The starting design was a 126-residue nanobody against a polymerase nucleotidyl transferase domain-containing protein, and it sat on the target with all three CDR loops and part of its framework. Nothing was measured at the bench: the structures were predicted, and each effect was judged from the computed interface.

Target: MDERVREIIKRIVEEADPDKVILFGSRAKGEGTKWSDYDICVLKSDRVKRNELEKRIYLKLFGIGVPVDIIVETMDRFEELKGNKFLIYHEIARYGRTIYEK

Starting design: EVQLVESGGGVVQPGGSLRLSCAASGFTLSDYNMYWYRQAAGIERELIASITRLGVIGYVDSVKGRFTISRDNSENTMYLQMNSLRAEDTGLYYCAKSARSLRRGKIPGRDRYSVWGQGTLVTVSS

Predicted starting complex, target first:
């Protein structure tokens, strides 16, 4: 497992206590470079203030040396929306790689 | 065509200030996360500051309190105000945009790749 991915998981778990964490985007497709963003979807079962948690996770991760993009969503809403090809959740479901699950 | 052009670099003495600009064309800057990197001679680029599409700002510890990232959406330009400059701030400064806009609920259009500028040189010497 990539050392940066291990550190990302550690910091997200400490900050958010997520139910599931999915890596998506170019790194999940094997198309990324060492300069590519880490695109990360953080799923929680309970309702949360998604933008506030995204901010906290973003700041917790900033020091890892590469850029990150964070989407926080509930498990229920992710399942509801993942079939819609016009939404980012479809890409996450189709090409994402689960890197943590409780 | 998507482009980023950095400017504002130069030679300054320790304690001095510079303001870097990152002019964007071909995309709306505020739809993306934007980044400042720097690269000193002989080492890899390091991420030093970022501003997300939602306005969340992050800095590495070595620049926090001295550098301020901002953006002007009407000019489609991001800035890095650098104060209290030190010799270790010498390097080539790049801006970059994220590969995609992470607007909740929609996949962005066709612009799905990271973009880098050519860099602007900052030299801090006495």
């Amino acid at each position: 497992m990539d050392e940066r991915v291990r550190e990302i998981i550690k910091r997200i778990v400490e900050e958010a206590d997520p139910d599931k964490v999915i890596l998506f985007g170019s790194r999940a497709k094997g198309e990324g470079t060492k300069w590519s963003d880490y695109d990360i979807c953080v799923l929680k079962s309970d309702r949360v203030k998604r933008n506030e948690l995204e901010k906290r996770i973003y700041l917790k991760l900033f020091g890892i040396g590469v850029p990150v993009d964070i989407i926080v969503e509930t498990m229920d809403r992710f399942e509801e929306l993942k079939g819609n090809k016009f939404l980012i959740y479809h890409e996450i479901a189709r090409y994402g790689r689960t890197i943590y699950e409780k | 065509e998507v482009q980023l052009v950095e400017s504002g670099g130069g030679v300054v003495q320790p304690g001095g200030s510079l303001r870097l600009s990152c002019a964007a064309s071909g995309f709306t800057l505020s739809d993306y996360n934007m980044y400042w990197y720097r690269q000193a001679a002989g080492i890899e680029r390091e991420l030093i500051a970022s501003i997300t599409r939602l306005g969340v700002i992050g800095y590495v510890d070595s620049v926090k309190g001295r550098f301020t990232i901002s953006r002007d959406n009407s000019e489609n330009t991001m800035y890095l105000q650098m104060n209290s400059l030190r010799a270790e701030d010498t390097g080539l400064y790049y801006c970059a945009k994220s590969a995609r806009s992470l607007r909740r609920g929609k996949i962005p259009g066709r612009d799905r790749y990271s973009v880098w500028g050519q860099g602007t040189l900052v030299t801090v010497s006495s």

Numbering ran sequentially along each chain, not by an antibody scheme. CDR2 and framework L47 lay against a target helix bearing K55, Y58, L59 and F62, while CDR1 met target P67 and D69. CDR3 reached hydrophobic F24, I71 and F86 on the target and formed salt bridges with its E54 and E91. Framework E44 and R45 held target K34 and W35.

The first swap was V56Q, at a CDR2 valine that rested on target K55, Y58 and L59. Computed binding went down, and the start remained the working design. Glutamine kept target K55 and Y58 but lost L59, suggesting that a compact hydrophobic side chain suited this helix better than a flexible polar one.

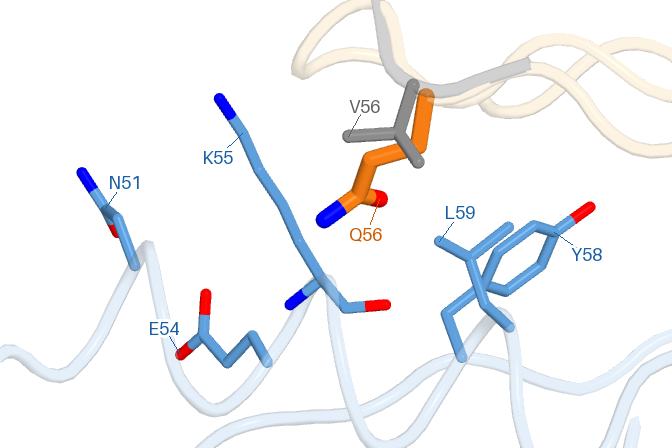
V56Q beside target K55, Y58 and L59, with the old side chain gray, the new one orange and target residues blue. These views use one predicted model apiece and draw its polar contacts as dashes; only those that persist from model to model count as bonds in the text.

G58A+L102Y changed a CDR2 glycine that grazed target F62 and a CDR3 leucine lying on target F24, D69 and I71. Computed binding went up sharply, and this became the working design. A58 and binder S50 now pressed on target F62, and Y102 lay on target I71 and I88. Binder K106 gained target I71 and a salt bridge to E54, while binder R104 left the like-charged target R50, although N33 lost its hydrogen bond to target D69. Fuller hydrophobic packing and less repulsion probably helped, but neither swap could be credited alone.

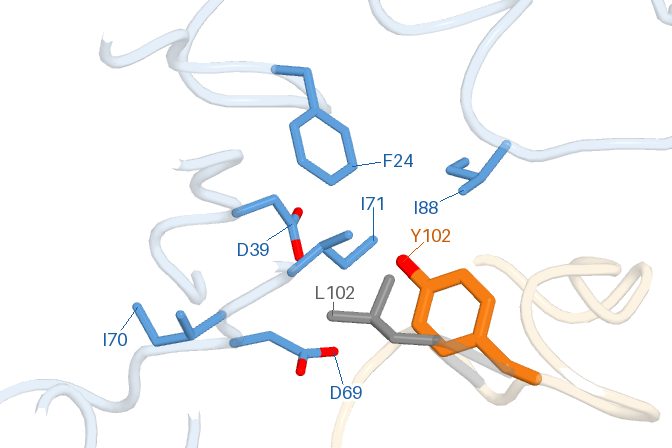
L102Y among target F24, D69, I71 and I88.

A99S+K106F altered CDR3, where A99 only brushed target D37. K106 had a salt bridge to target E54, packing against I71, I88 and Y89, and a backbone hydrogen bond with I88. The pair was predicted to be severely damaging and was dropped. S99 stayed marginal, F106 touched only target L87, and binder P108 came off target L87 and I88. Binder R104 again neared target R50. The loop seemed to have lost its hold without finding a comparable one.

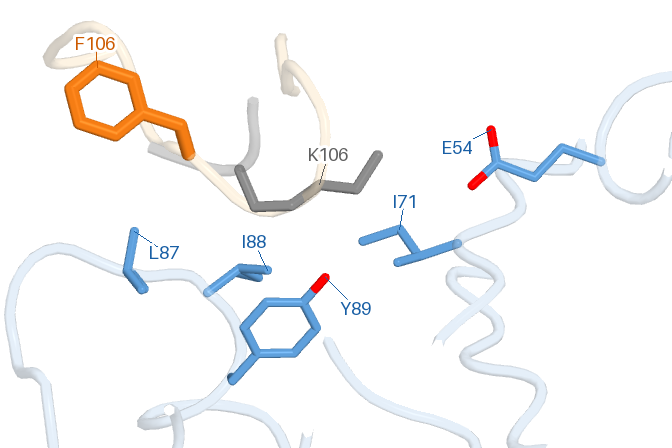
K106F with target E54, I71, L87, I88 and Y89.

P108I replaced the CDR3 proline that sat against target L87 and I88. It was predicted to improve binding and joined the working design. The isoleucine itself made no lasting contact. Instead, binder G105 took over from K106 the backbone hydrogen bond with target I88, I107 settled on that same residue, and Y102 reached target F24. K106 also gave up target E54 and I71. Removing proline's backbone constraint probably let the loop seat itself better.

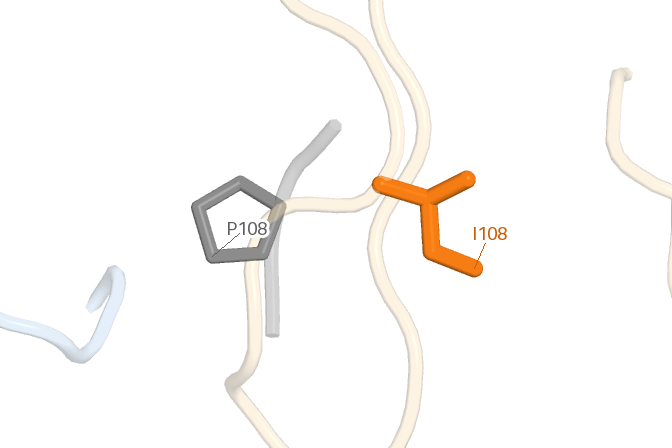
P108I, with the old binder laid onto the new pose and no target residue close enough to draw.

R112K exchanged a CDR3 arginine that had no stable partner on the target. Computed binding was about level, and arginine stayed. The lysine touched target E31 and binder I107 added target L87, but these contacts apparently counted for little.

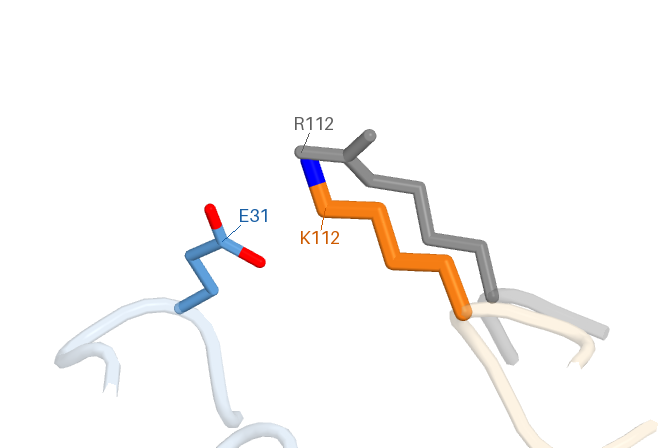
R112K next to target E31.

Y102L+I107L changed the tyrosine spanning target F24, I71 and I88, along with the isoleucine on target I88. Computed binding went down steeply, and neither swap was kept. L102 held target I71 and I88 but missed F24, L107 scarcely reached target I88, and binder Y35 lost a hydrogen bond to target D37. The patch probably needed particular shapes as well as hydrophobicity, though the two effects could not be separated.

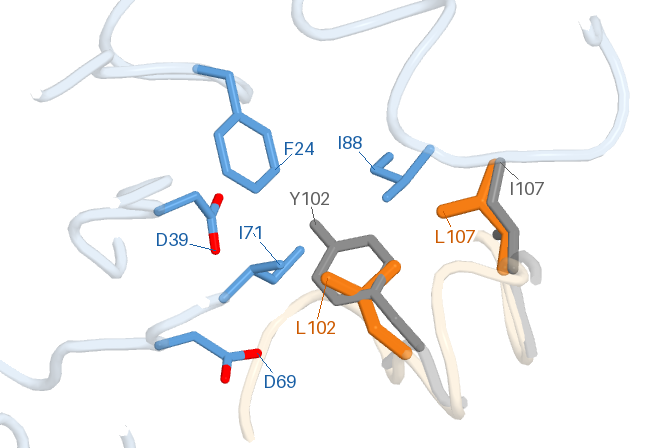
Y102L+I107L around target F24, I71 and I88.

A58F put an aromatic ring in place of the methyl group that met target F62. It was predicted to impair binding greatly, so alanine remained. F58 touched target F62 and G63, and binder R53 and L54 found new contacts. However, binder L47 lost target F62 and P67, and S50 lost its hydrogen bond to target Y58. The ring was probably too bulky and displaced its neighbours from the target.

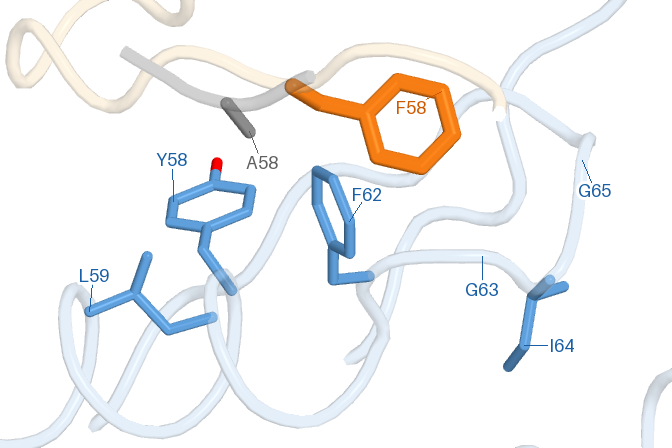
A58F near target Y58, F62 and G63.

N33M+I107M replaced a CDR1 asparagine at the fringe of target V68 and D69, and again the isoleucine on target I88. The design was predicted to be damaging and was set aside. M33 lay against target Y58 and D69, and M107 kept target I88. Binder S50 gained a backbone hydrogen bond to target Y58 but lost F62, and binder R100 approached the like-charged target K29. Those costs may have outweighed the added packing.

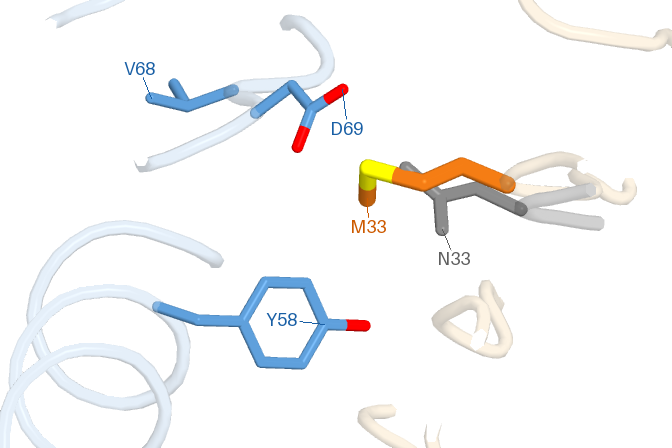
N33M with target Y58, V68 and D69.

S50D introduced a charge where a CDR2 serine hydrogen-bonded to target Y58 and touched F62. It was predicted to be tolerated, but was not adopted. Aspartate preserved both contacts, plausibly because it too can accept a hydrogen bond from a tyrosine hydroxyl. New contacts from binder R53, L54 and Y113 brought no clear benefit.

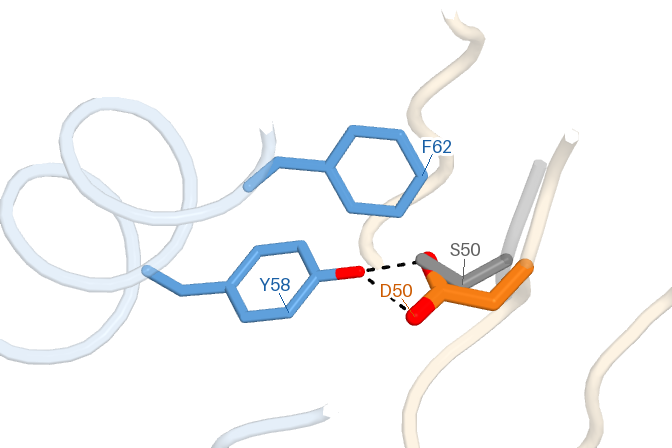
S50D facing target Y58 and F62.

I57L varied a CDR2 residue that only skimmed target L59. Computed binding hardly moved, and the working design stood. Leucine was just as peripheral, which likely explained the result, and a new approach of binder R110 to the like-charged target K29 had no evident cost.

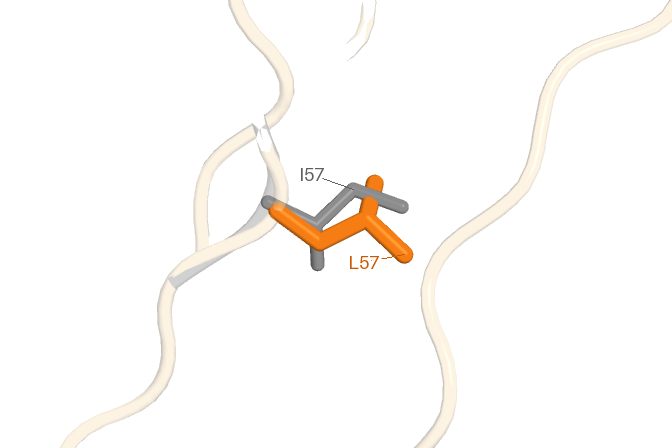
I57L, with no target residue near enough to be shown.

R104G+S114D altered two CDR3 positions: R104 by then had no persistent contact, and S114 lay just within reach of target D37. Computed binding was essentially unchanged, and both swaps were left behind. G104 touched nothing steadily, while D114 placed a negative charge near target D37. Any repulsion seemed to matter little at this edge.

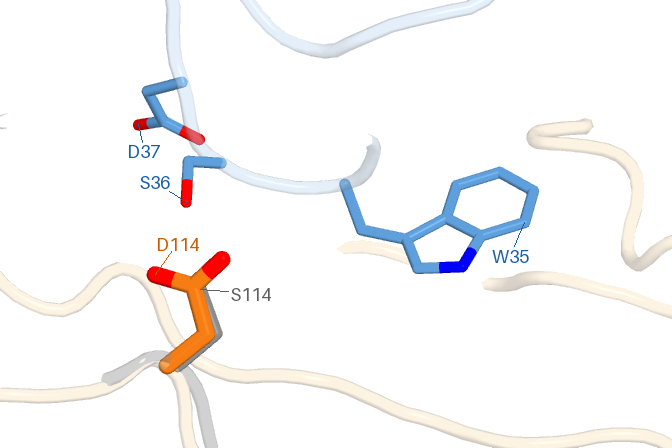
S114D beside target W35, S36 and D37.

N33H+Y35W enlarged two CDR1 residues. N33 had glancing contact with target V68 and D69, while Y35 hydrogen-bonded to target D37 and leaned on P67. The pair was predicted to impair binding and was discarded. H33 gained a hydrogen bond to target D69. The tryptophan covered target D37 and P67 without the tyrosine's hydrogen bond, and binder V56 slipped off target Y58. Losing the hydroxyl was a plausible cause, though it was not tested alone.

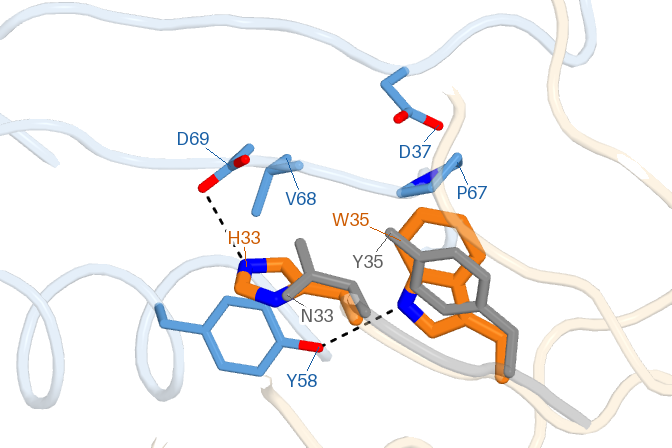
N33H+Y35W with target D37, Y58, P67 and D69.

S50H+S98N changed the serine on target Y58 and F62, together with a CDR3 serine that brushed target D37. Computed binding went down, and both serines stayed. H50 kept target F62 but made no hydrogen bond to Y58. N98 moved against target D37, while binder Y35 lost its bond to that residue and L47 lost target P67. New contacts from binder N33, R53 and L54 apparently did not make up for these losses.

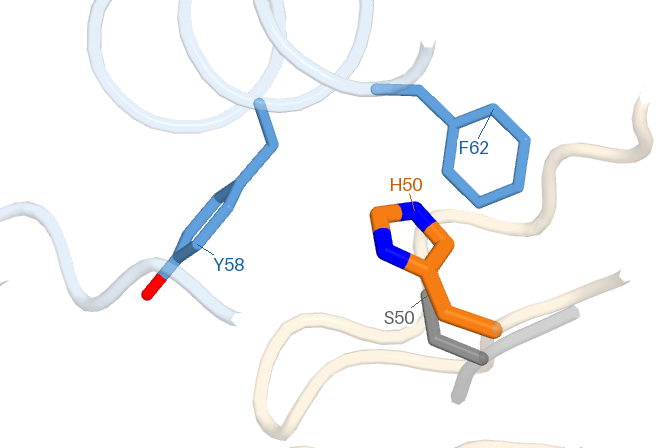
S50H against target Y58 and F62.

T52D replaced a CDR2 threonine resting on target Y58. It was predicted to be tolerated, and the working design was left as it was. Aspartate maintained the contact, and binder R53 added a hydrogen bond to the backbone of target I70. Either short polar side chain seemed to serve here.

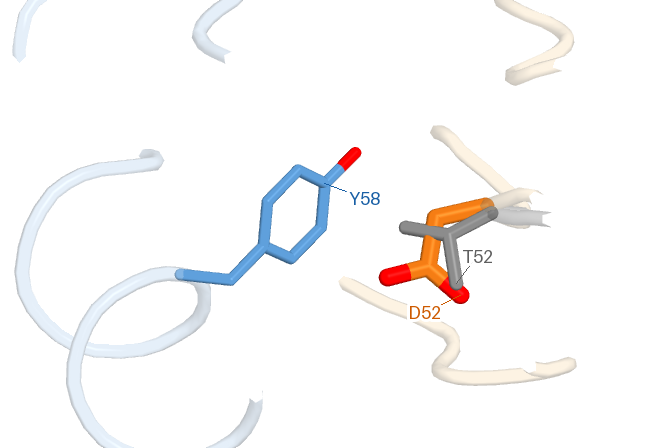
T52D alongside target Y58.

S114G removed the small CDR3 side chain at the margin of target D37. Computed binding held roughly steady, and serine was retained. Glycine had no regular contact, supporting the view that this position contributed little.

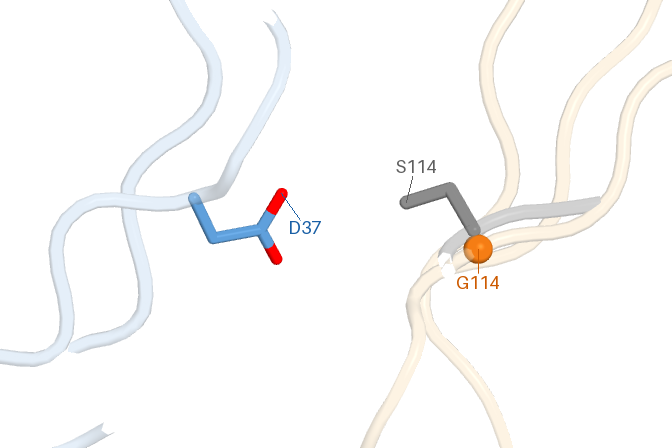
S114G near target D37.

K106G+I107L changed a lysine that now only grazed target F86 and L87, plus the isoleucine on target I88. The design was predicted to be strongly damaging and was rejected. G106 made a backbone hydrogen bond with target I88, but L107 left that residue for a faint touch on F86. Despite some new loop contacts, binder Y102 lost target F24 and I88, and R53 lost its salt bridge to target D69. Both designs containing I107L fell far, hinting that isoleucine's branching mattered, although glycine may also have loosened the loop.

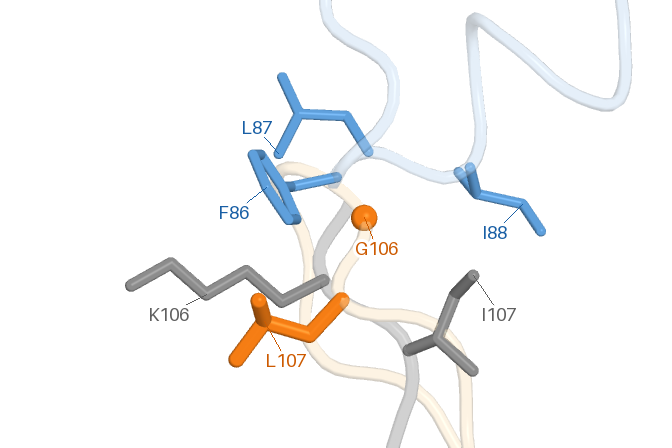
K106G+I107L by target F86, L87 and I88.

R110Y replaced a CDR3 arginine that formed a salt bridge with target E91. Computed binding stayed about the same, so the swap was not carried forward. Tyrosine lay against target E91 and hydrogen-bonded to it and to target K29, probably a fair exchange for the charge pair.

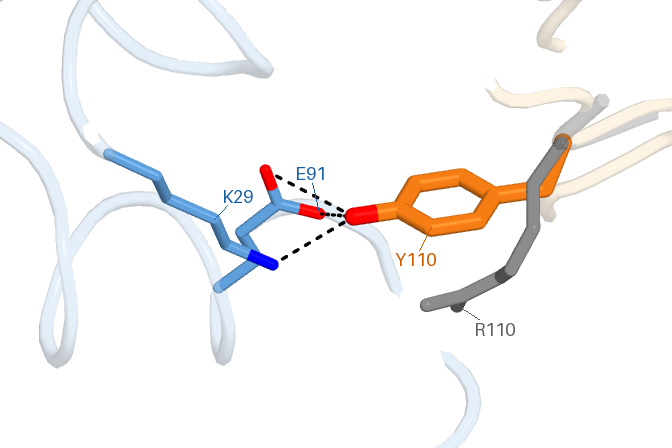
R110Y with target K29 and E91.

The best design overall carried G58A+L102Y+P108I. Its computed binding was far above that of the start, and its interface was predicted with confidence.

Final design: EVQLVESGGGVVQPGGSLRLSCAASGFTLSDYNMYWYRQAAGIERELIASITRLGVIAYVDSVKGRFTISRDNSENTMYLQMNSLRAEDTGLYYCAKSARSYRRGKIIGRDRYSVWGQGTLVTVSS

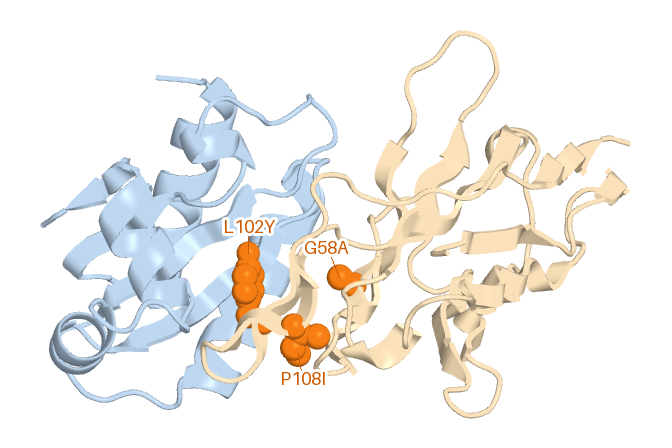
The final complex, with the target pale blue, the binder pale orange and the side chains from G58A+L102Y+P108I as orange spheres.

The predictions favored a binder that fitted two hydrophobic areas closely. On the target helix around Y58 and F62, that meant compact nonpolar side chains at binder V56 and A58, supported by framework L47 and V60, and a small hydrogen-bonding residue, serine or aspartate, at position 50. On target F24, I71 and I88, the favored CDR3 had aromatic Y102, branched I107 and isoleucine in place of proline at 108, with the G105 backbone bonded to target I88.

Around these areas, the preferred design kept the hydrogen bond from Y35 to target D37, salt bridges from E44, R53 and R100 to target K34, D69 and E91 respectively, and R45 and W116 against target W35. Of these binder residues, only Y35 was varied. Binder positions 52, 57, 104, 110, 112 and 114 accepted the swaps tried without clear gain. The predictions argued against glutamine at 56 and a large ring at 58. On the less certain evidence of paired swaps, they also disfavored larger residues that broke the hydrogen bonds at 35 and 50, and changes at 102, 106 or 107 that unsettled CDR3 around target I88.